# Designing a minibinder for a LytTR family DNA-binding domain

The target is a LytTR family transcriptional regulator DNA-binding domain-containing protein from Pseudomonadota.

Target sequence: MDAIASPTLVHIPCVGHQRILLLPESDIHFAYSDVAGVHVRSLEQQADTQLTLKTLEERTALVRCHRQYLVRLSCVAEIKLLDNGLATLLMKTGDSVPVSRRYLKKLKSLLTL

Starting binder sequence: SERAERLTREIVNRLEKAIRFAEETLEDLDQHPEDWDVAELERLIRAAREMRAEQARLAREAADRPLIARYLERFQGLIGRLEAAARERQ

Modelled complex:
């Protein structure tokens, strides 16, 4: 309980191929991590950030749906429920984002399903 | 050279990120073992091994090969732990 409240970031600093981008927090549809680092996706582009997924989860409105993915719920176009207790999210960007079992119950609740 | 020094910094940065990713994955495996299947772990391990191999190849042209070797060794150790976790799930 000693942590200072973590206000929502206004911009996410990202390093693009040819430039440094200050992406508005609200433009980000989803974020994910892999061996190359942390990536954020908007409608127009994908960019890399030095922020961690943990920081993004704490400092943005993105919601964790998988150990390696955060999503903006308002940017989800479809949820496909799978037979094995998993799901995928079709994002408005056209990308598919996985949902792990442990997050599915919470995600359904947040979407009033 | 300046190019070789830049390459060293780039390789170290990439390996630091990869190490952090592997550490977080191992922590998640420990805390939530039921959420992982072997096929998913095998894909992660393959990607990590390929990334490590590419950085080892690039290191031949880098300025500080001993530093890079220490990072490569740390990452290999983590990959080995991921491989052990995948074997346990079979």
């Amino acid at each position: 309980m000693d942590a200072i409240a973590s206000p929502t970031l206004v911009h996410i600093p990202c390093v693009g191929h040819q430039r440094i981008l200050l992406l508005p927090e609200s433009d980000i549809h989803f974020a994910y991590s892999d061996v190359a680092g942390v990536h954020v996706r908007s409608l127009e582009q994908q960019a890399d950030t030095q922020l961690t997924l943990k920081t993004l989860e704490e400092r943005t409105a993105l919601v964790r749906c998988h150990r390696q993915y955060l999503v903006r719920l308002s940017c989800v176009a479809e949820i496909k429920l799978l037979d094995n207790g998993l799901a995928t999210l079709l994002m408005k960007t056209g990308d598919s984002v996985p949902v792990s079992r442990r997050y599915l119950k919470k995600l359904k609740s947040l979407l009033t399903l | 050279s300046e190019r070789a020094e830049r390459l060293t910094r780039e390789i170290v940065n990439r390996l630091e990120k990869a190490i952090r990713f592997a550490e977080e994955t191992l922590e998640d495996l420990d805390q939530h073992p039921e959420d992982w299947d072997v096929a998913e772990l095998e894909r992660l391990i393959r990607a990590a091994r390929e990334m490590r191999a590419e950085q080892a190849r690039l290191a031949r042209e880098a300025a500080d090969r001993p530093l890079i070797a220490r990072y490569l060794e740390r990452f290999q150790g983590l990959i080995g732990r991921l491989e052990a976790a995948a074997r346990e799930r079979q």

All structures and outcomes here are computed predictions, and none has been checked by experiment.

## Binder helices 1 and 2

Problem: With L44S, is predicted binding to the target tightened or loosened?

Solution: Tightened, by the look of the model, so the edit stays. L44, on binder helix 2, only grazes target Q68, and the serine has no steady contact in this variant. Binder D28, however, gains a salt bridge with target R67. Removing a bulky, greasy side chain may let the polar groups nearby settle together.

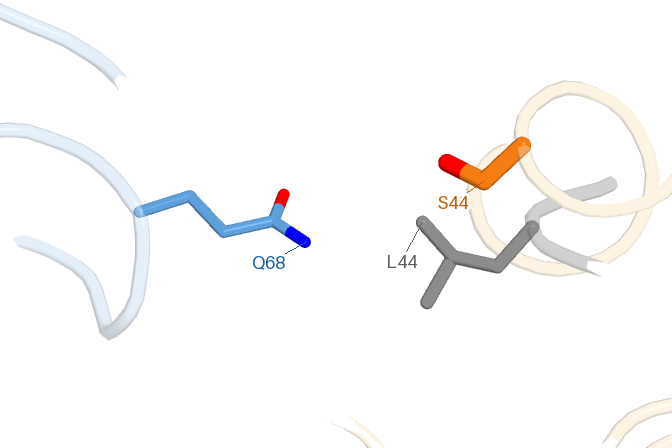
The L44S edit beside target Q68, with the old side chain gray, the new one orange and target residues blue. Dashes in these pictures mark polar contacts in a single prediction; some don't hold up in repeat predictions, and the text doesn't count them.

Problem: Is it true that F21M would leave predicted binding unaffected?

Solution: No, it would drop sharply. F21, on binder helix 1, rests against target S33, D34, V35 and Q68. With methionine, the model cannot place the binder reliably. Methionine is hydrophobic too, but a flexible chain probably cannot replace the broad, rigid face of a ring. F21 stays.

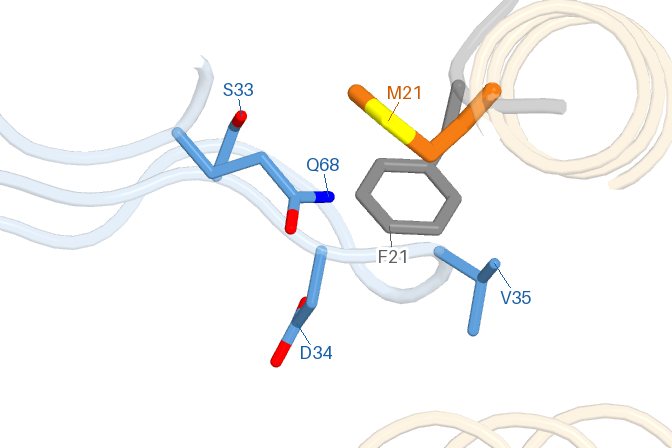
The F21M edit with target S33, D34, V35 and Q68.

Problem: What does A18G do to binding?

Solution: Nothing notable; predicted binding holds steady. Either residue at this helix 1 position just brushes target V35. Elsewhere, binder K17 meets target A36 and binder E40 pairs with target R67, while binder F21 loses target S33 and binder D28 loses its bridge to R67. These shifts may cancel out, and the alanine is kept.

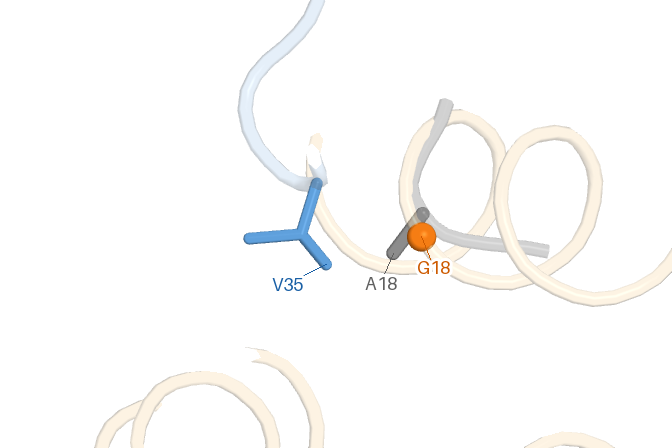
The A18G edit beside target V35.

Problem: Does M51I give the target a stronger partner than the best design so far?

Solution: No, the model predicts a weaker one. M51, on binder helix 2, lies lightly against target V35. Isoleucine leans on target A36 instead, and binder K17 gains a hydrogen bond to target Q50. The new contacts do not explain the decline, though a branched side chain may sit less comfortably in the helix. M51 stays.

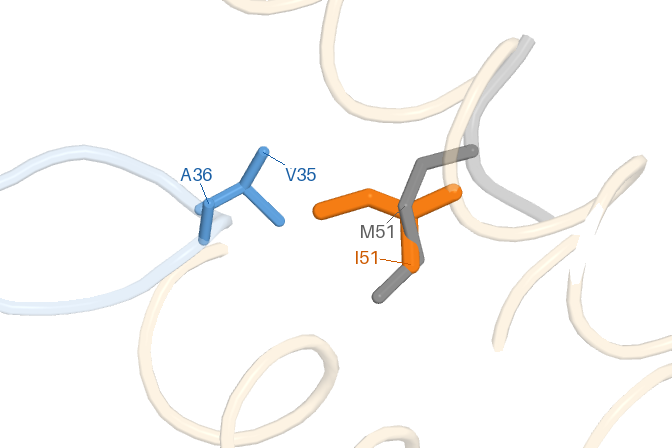
The M51I edit with target V35 and A36.

Problem: Any binding penalty from F21D?

Solution: Yes, a large predicted penalty, and the edit is discarded. The binder no longer has a dependable modelled position on the target. Aspartate removes the ring that covers target S33, D34, V35 and Q68, and it probably also brings a negative charge close to the acidic D34.

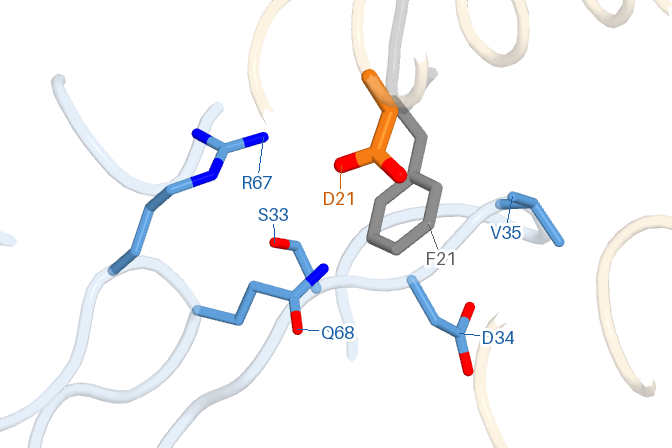
The F21D edit with target S33, D34, V35, R67 and Q68.

Problem: What happens to binding if we go with A48M?

Solution: It is predicted to improve, and A48M joins L44S in the best design so far. Like the alanine, the methionine on binder helix 2 makes only glancing contact with target V35. Binder F21 even loses target S33, and binder H32 loses its hydrogen bond to target R102. The contacts leave this gain unexplained; better packing within the binder is one possibility.

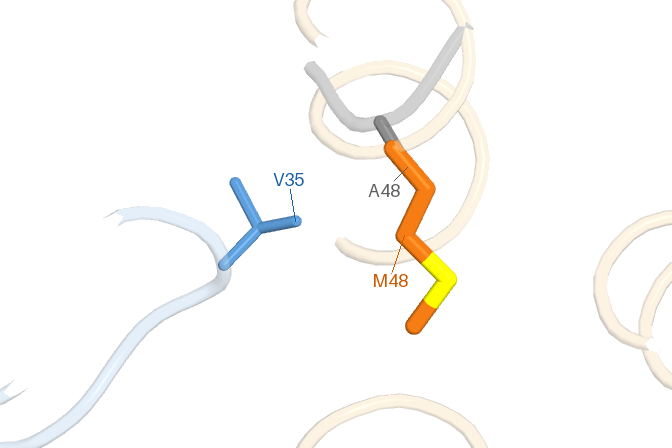
The A48M edit beside target V35.

## The binder loop and the start of helix 2

Problem: With E40D, is binding tightened or loosened?

Solution: Loosened, according to the model, so E40 stays. This glutamate on binder helix 2 makes a hydrogen bond to target H66, whereas the aspartate finds no steady partner. Binder H32 regains its hydrogen bond to target R102, apparently without compensating. Aspartate has the same charge but is one carbon shorter, and in this setting it seems to fall short of H66.

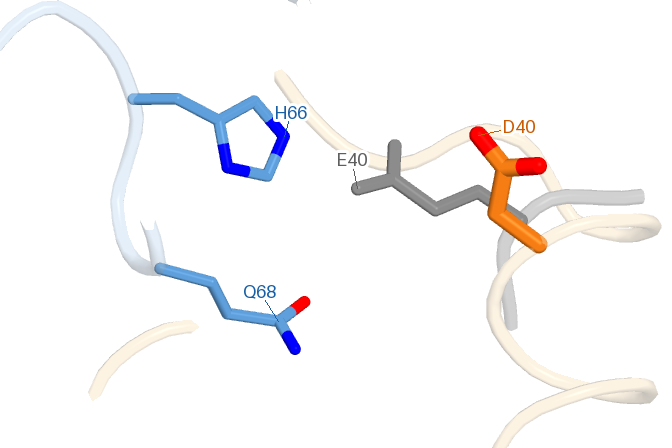
The E40D edit with target H66 and Q68.

Problem: Would D35N leave binding unaffected?

Solution: No, predicted binding would fall steeply. D35, in the binder loop, lies against target R102 and forms a salt bridge with it. Asparagine only skims target S100, R101 and R102, and binder D28 loses its own bridge to R102. Since the two side chains have nearly the same shape, the lost charge is the likely cause in this version of the loop. D35 stays.

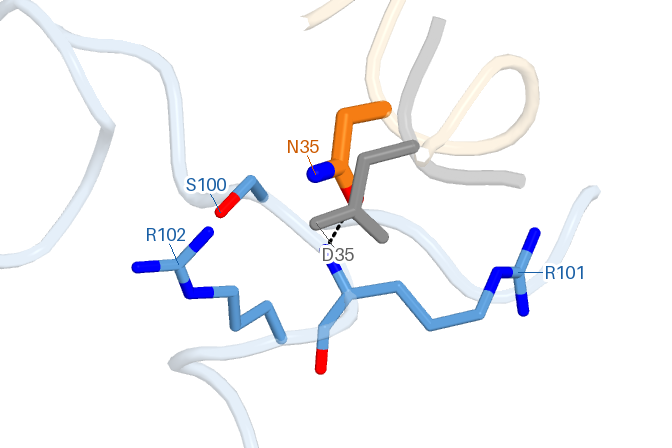
The D35N edit with target S100, R101 and R102.

## Around target V35

Problem: What does F75L do to binding?

Solution: Very little, in the prediction. F75, on binder helix 3, is only at the fringe of target V35, and the smaller leucine has no lasting target contact. Binder K17 and M51 both gain contact with target A36. This ring appears to contribute little to the interface, but leucine offers no advantage and is not adopted.

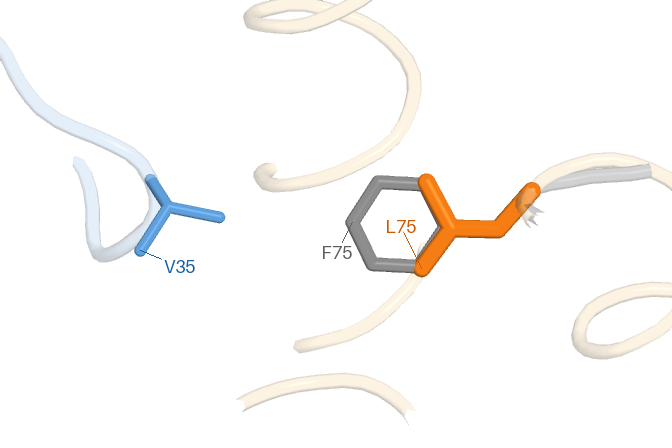
The F75L edit beside target V35.

Problem: Does F21N give the target a stronger partner than the best design so far?

Solution: No, a much weaker one is predicted. Binder F21 here covers target D34, V35 and Q68. Asparagine keeps D34 and V35 but loses Q68, while binder H32 gains a hydrogen bond to target R102. Asparagine is uncharged, so the trouble at this position probably goes beyond charge to the missing aromatic surface. F21 stays.

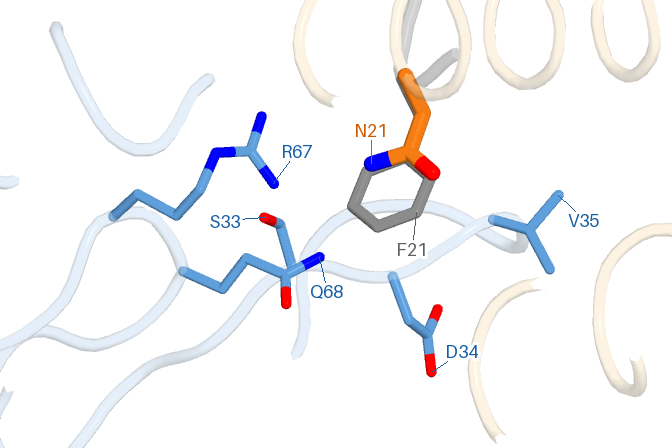
The F21N edit with target S33, D34, V35, R67 and Q68.

Problem: Any binding penalty from F21I?

Solution: Yes, a heavy one in the model, and the edit is set aside. With isoleucine replacing the ring against target D34, V35 and Q68, no trustworthy arrangement of the complex emerges. Together with the methionine variant, this suggests that being hydrophobic is not enough and that the patch favors a flat side chain.

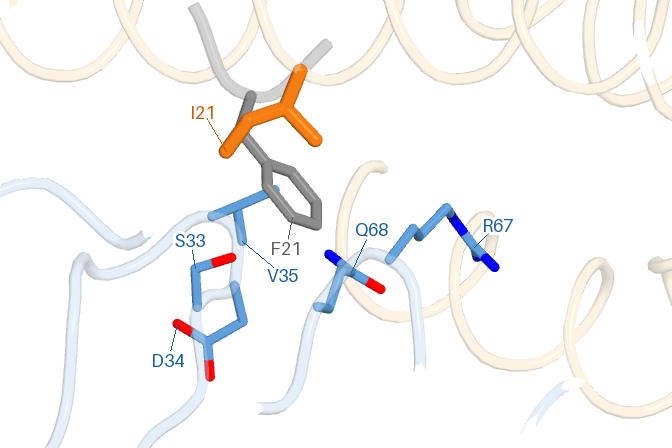
The F21I edit with target S33, D34, V35, R67 and Q68.

## Facing the target's arginines

Problem: What happens to binding if we go with W36D?

Solution: Predicted binding improves, and the edit is carried forward with L44S and A48M. W36, in the binder loop, rests on target R67, whereas the aspartate forms a salt bridge with target R101. Binder K17 also gains target A36 and G37, and binder F21 recovers target S33, although binder D35 lies less closely against target R102. Another acid plausibly suits this positively charged surface, and removing the bulky ring may let the binder reseat itself.

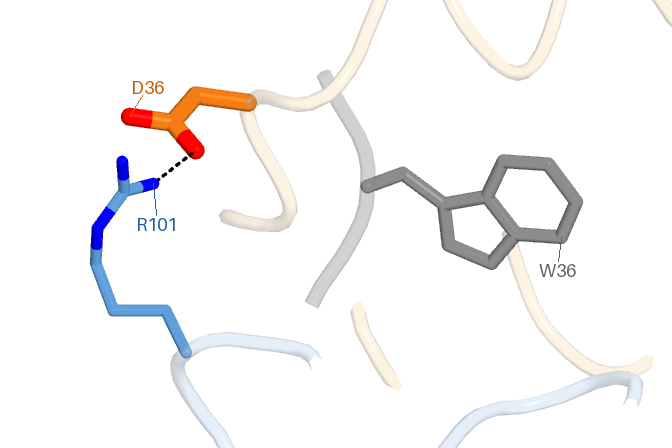
The W36D edit with target R101, the old binder laid onto the new pose.

Problem: With T25I, is binding tightened or loosened?

Solution: Seemingly neither, going by the model. Threonine and isoleucine at this helix 1 position each make only slight contact with target R67. Binder D28 gains a salt bridge with R67, while binder S44 loses the hydrogen bond it makes to that arginine in the best design so far. The exchange may be roughly even, and T25 stays.

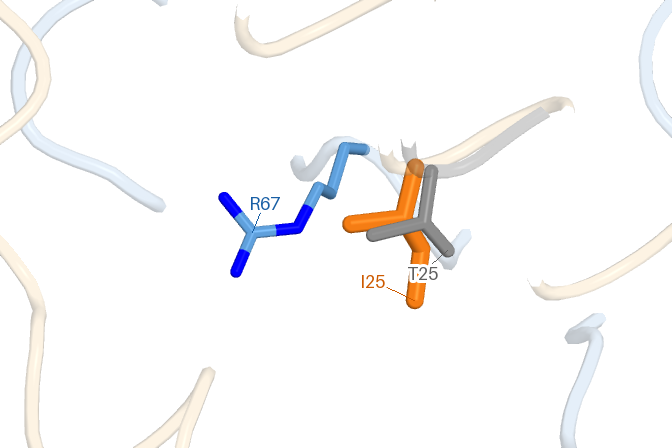
The T25I edit beside target R67.

Problem: Is it true that D35L would leave binding unaffected?

Solution: Yes, predicted binding is essentially unaffected. Leucine gives up the salt bridge from binder D35 to target R102 and makes no steady contact. However, binder D36 moves its salt bridge from target R101 to R102, rests against target S100 and makes a backbone hydrogen bond with R101. The neighboring acid appears to stand in, which it could not do in the D35N variant, where that residue is still tryptophan. With nothing gained, D35 stays.

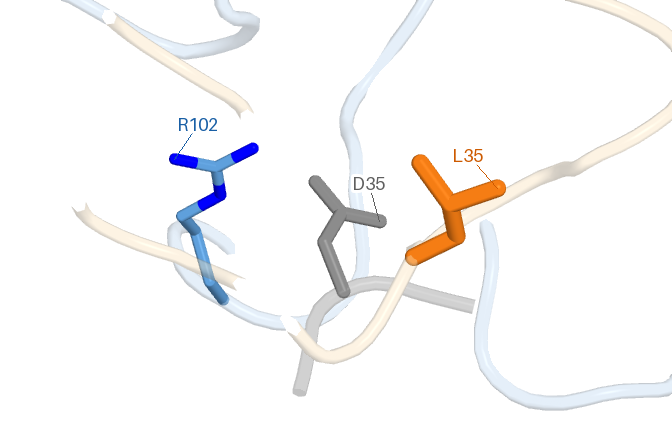
The D35L edit beside target R102.

## Around target Q68

Problem: What does F21W do to binding?

Solution: It weakens predicted binding, though less than the non-aromatic replacements do. Tryptophan keeps the contacts of binder F21 with target S33, D34, V35 and Q68 and adds a hydrogen bond to S33. Binder K17 trades target A36 and G37 for a hydrogen bond to target Q50. Binder D28 gains a bridge to target R67 and binder D35 meets target S100, but binder D36 loses its bridge to target R101. The larger ring may nudge the rest of the interface out of position, and F21 stays.

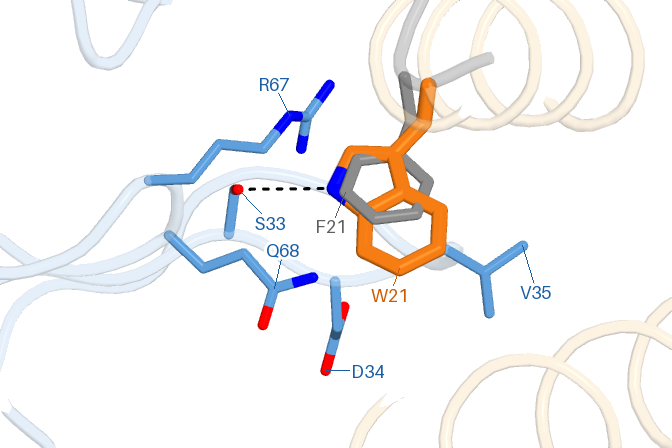
The F21W edit with target S33, D34, V35, R67 and Q68.

Problem: Does E40D, now made alongside W36D, give the target a stronger partner than the best design so far?

Solution: Yes, a stronger partner is predicted, and the edit is kept. Binder E40 here lies against target H66, hydrogen bonds to it and forms a salt bridge with target R67. Aspartate loses the close packing on H66 but keeps the hydrogen bond and salt bridge, and adds a backbone hydrogen bond with R67. Only W36D distinguishes this variant from the earlier E40D variant, so replacing the tryptophan probably lets the shorter acid come within reach.

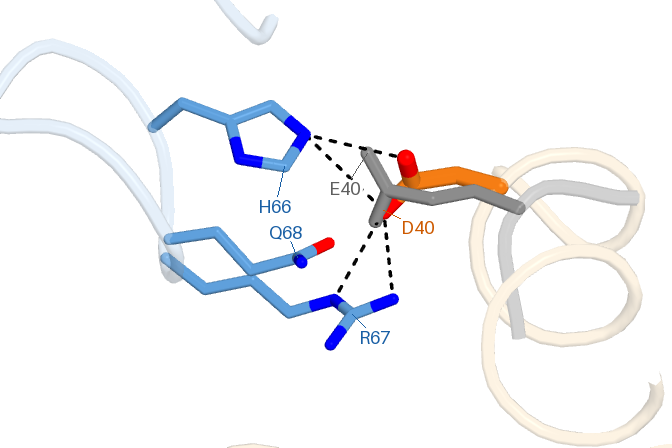
The E40D edit with target H66, R67 and Q68.

## What this target wants from a binder

The best design overall carries W36D, D40 in place of E40, L44S and A48M. Its interface is modelled with confidence, and it is predicted to bind far better than the starting design.

Final binder sequence: SERAERLTREIVNRLEKAIRFAEETLEDLDQHPEDDDVADLERSIRAMREMRAEQARLAREAADRPLIARYLERFQGLIGRLEAAARERQ

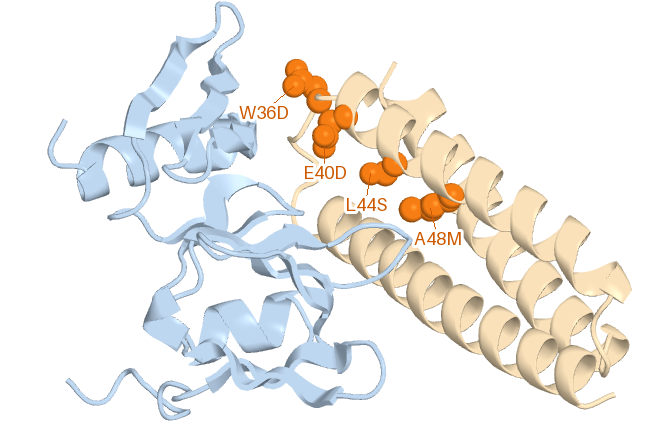
The whole final complex, with the target pale blue, the binder pale orange and the side chains that differ from the start as orange spheres.

The predictions favor phenylalanine at binder position 21, spread across target S33, D34, V35 and Q68. Smaller or non-aromatic replacements fare very badly, and the larger tryptophan also falls short. Beside it, binder K17 rests on target A36, and binder M51, preferred to isoleucine, rests on target V35. Methionine is also favored over alanine at binder position 48, for reasons the contacts do not reveal.

Against the target's basic surface, the predictions favor acids. Binder D28 and D35 pair with target R102, which binder H32 also hydrogen bonds, and binder D36 pairs with target R101. Binder D40 engages target H66 and R67, while the small, polar S44 hydrogen bonds to target R67 and Q68. The edits at binder positions 18, 25 and 75 make little predicted difference.

The models argue against losing the ring at binder position 21, keeping bulky hydrophobic residues at 36 and 44, or leaving both 35 and 36 without an acid. They also show that neighboring choices depend on each other: position 40 favors glutamate alongside W36, but aspartate alongside D36.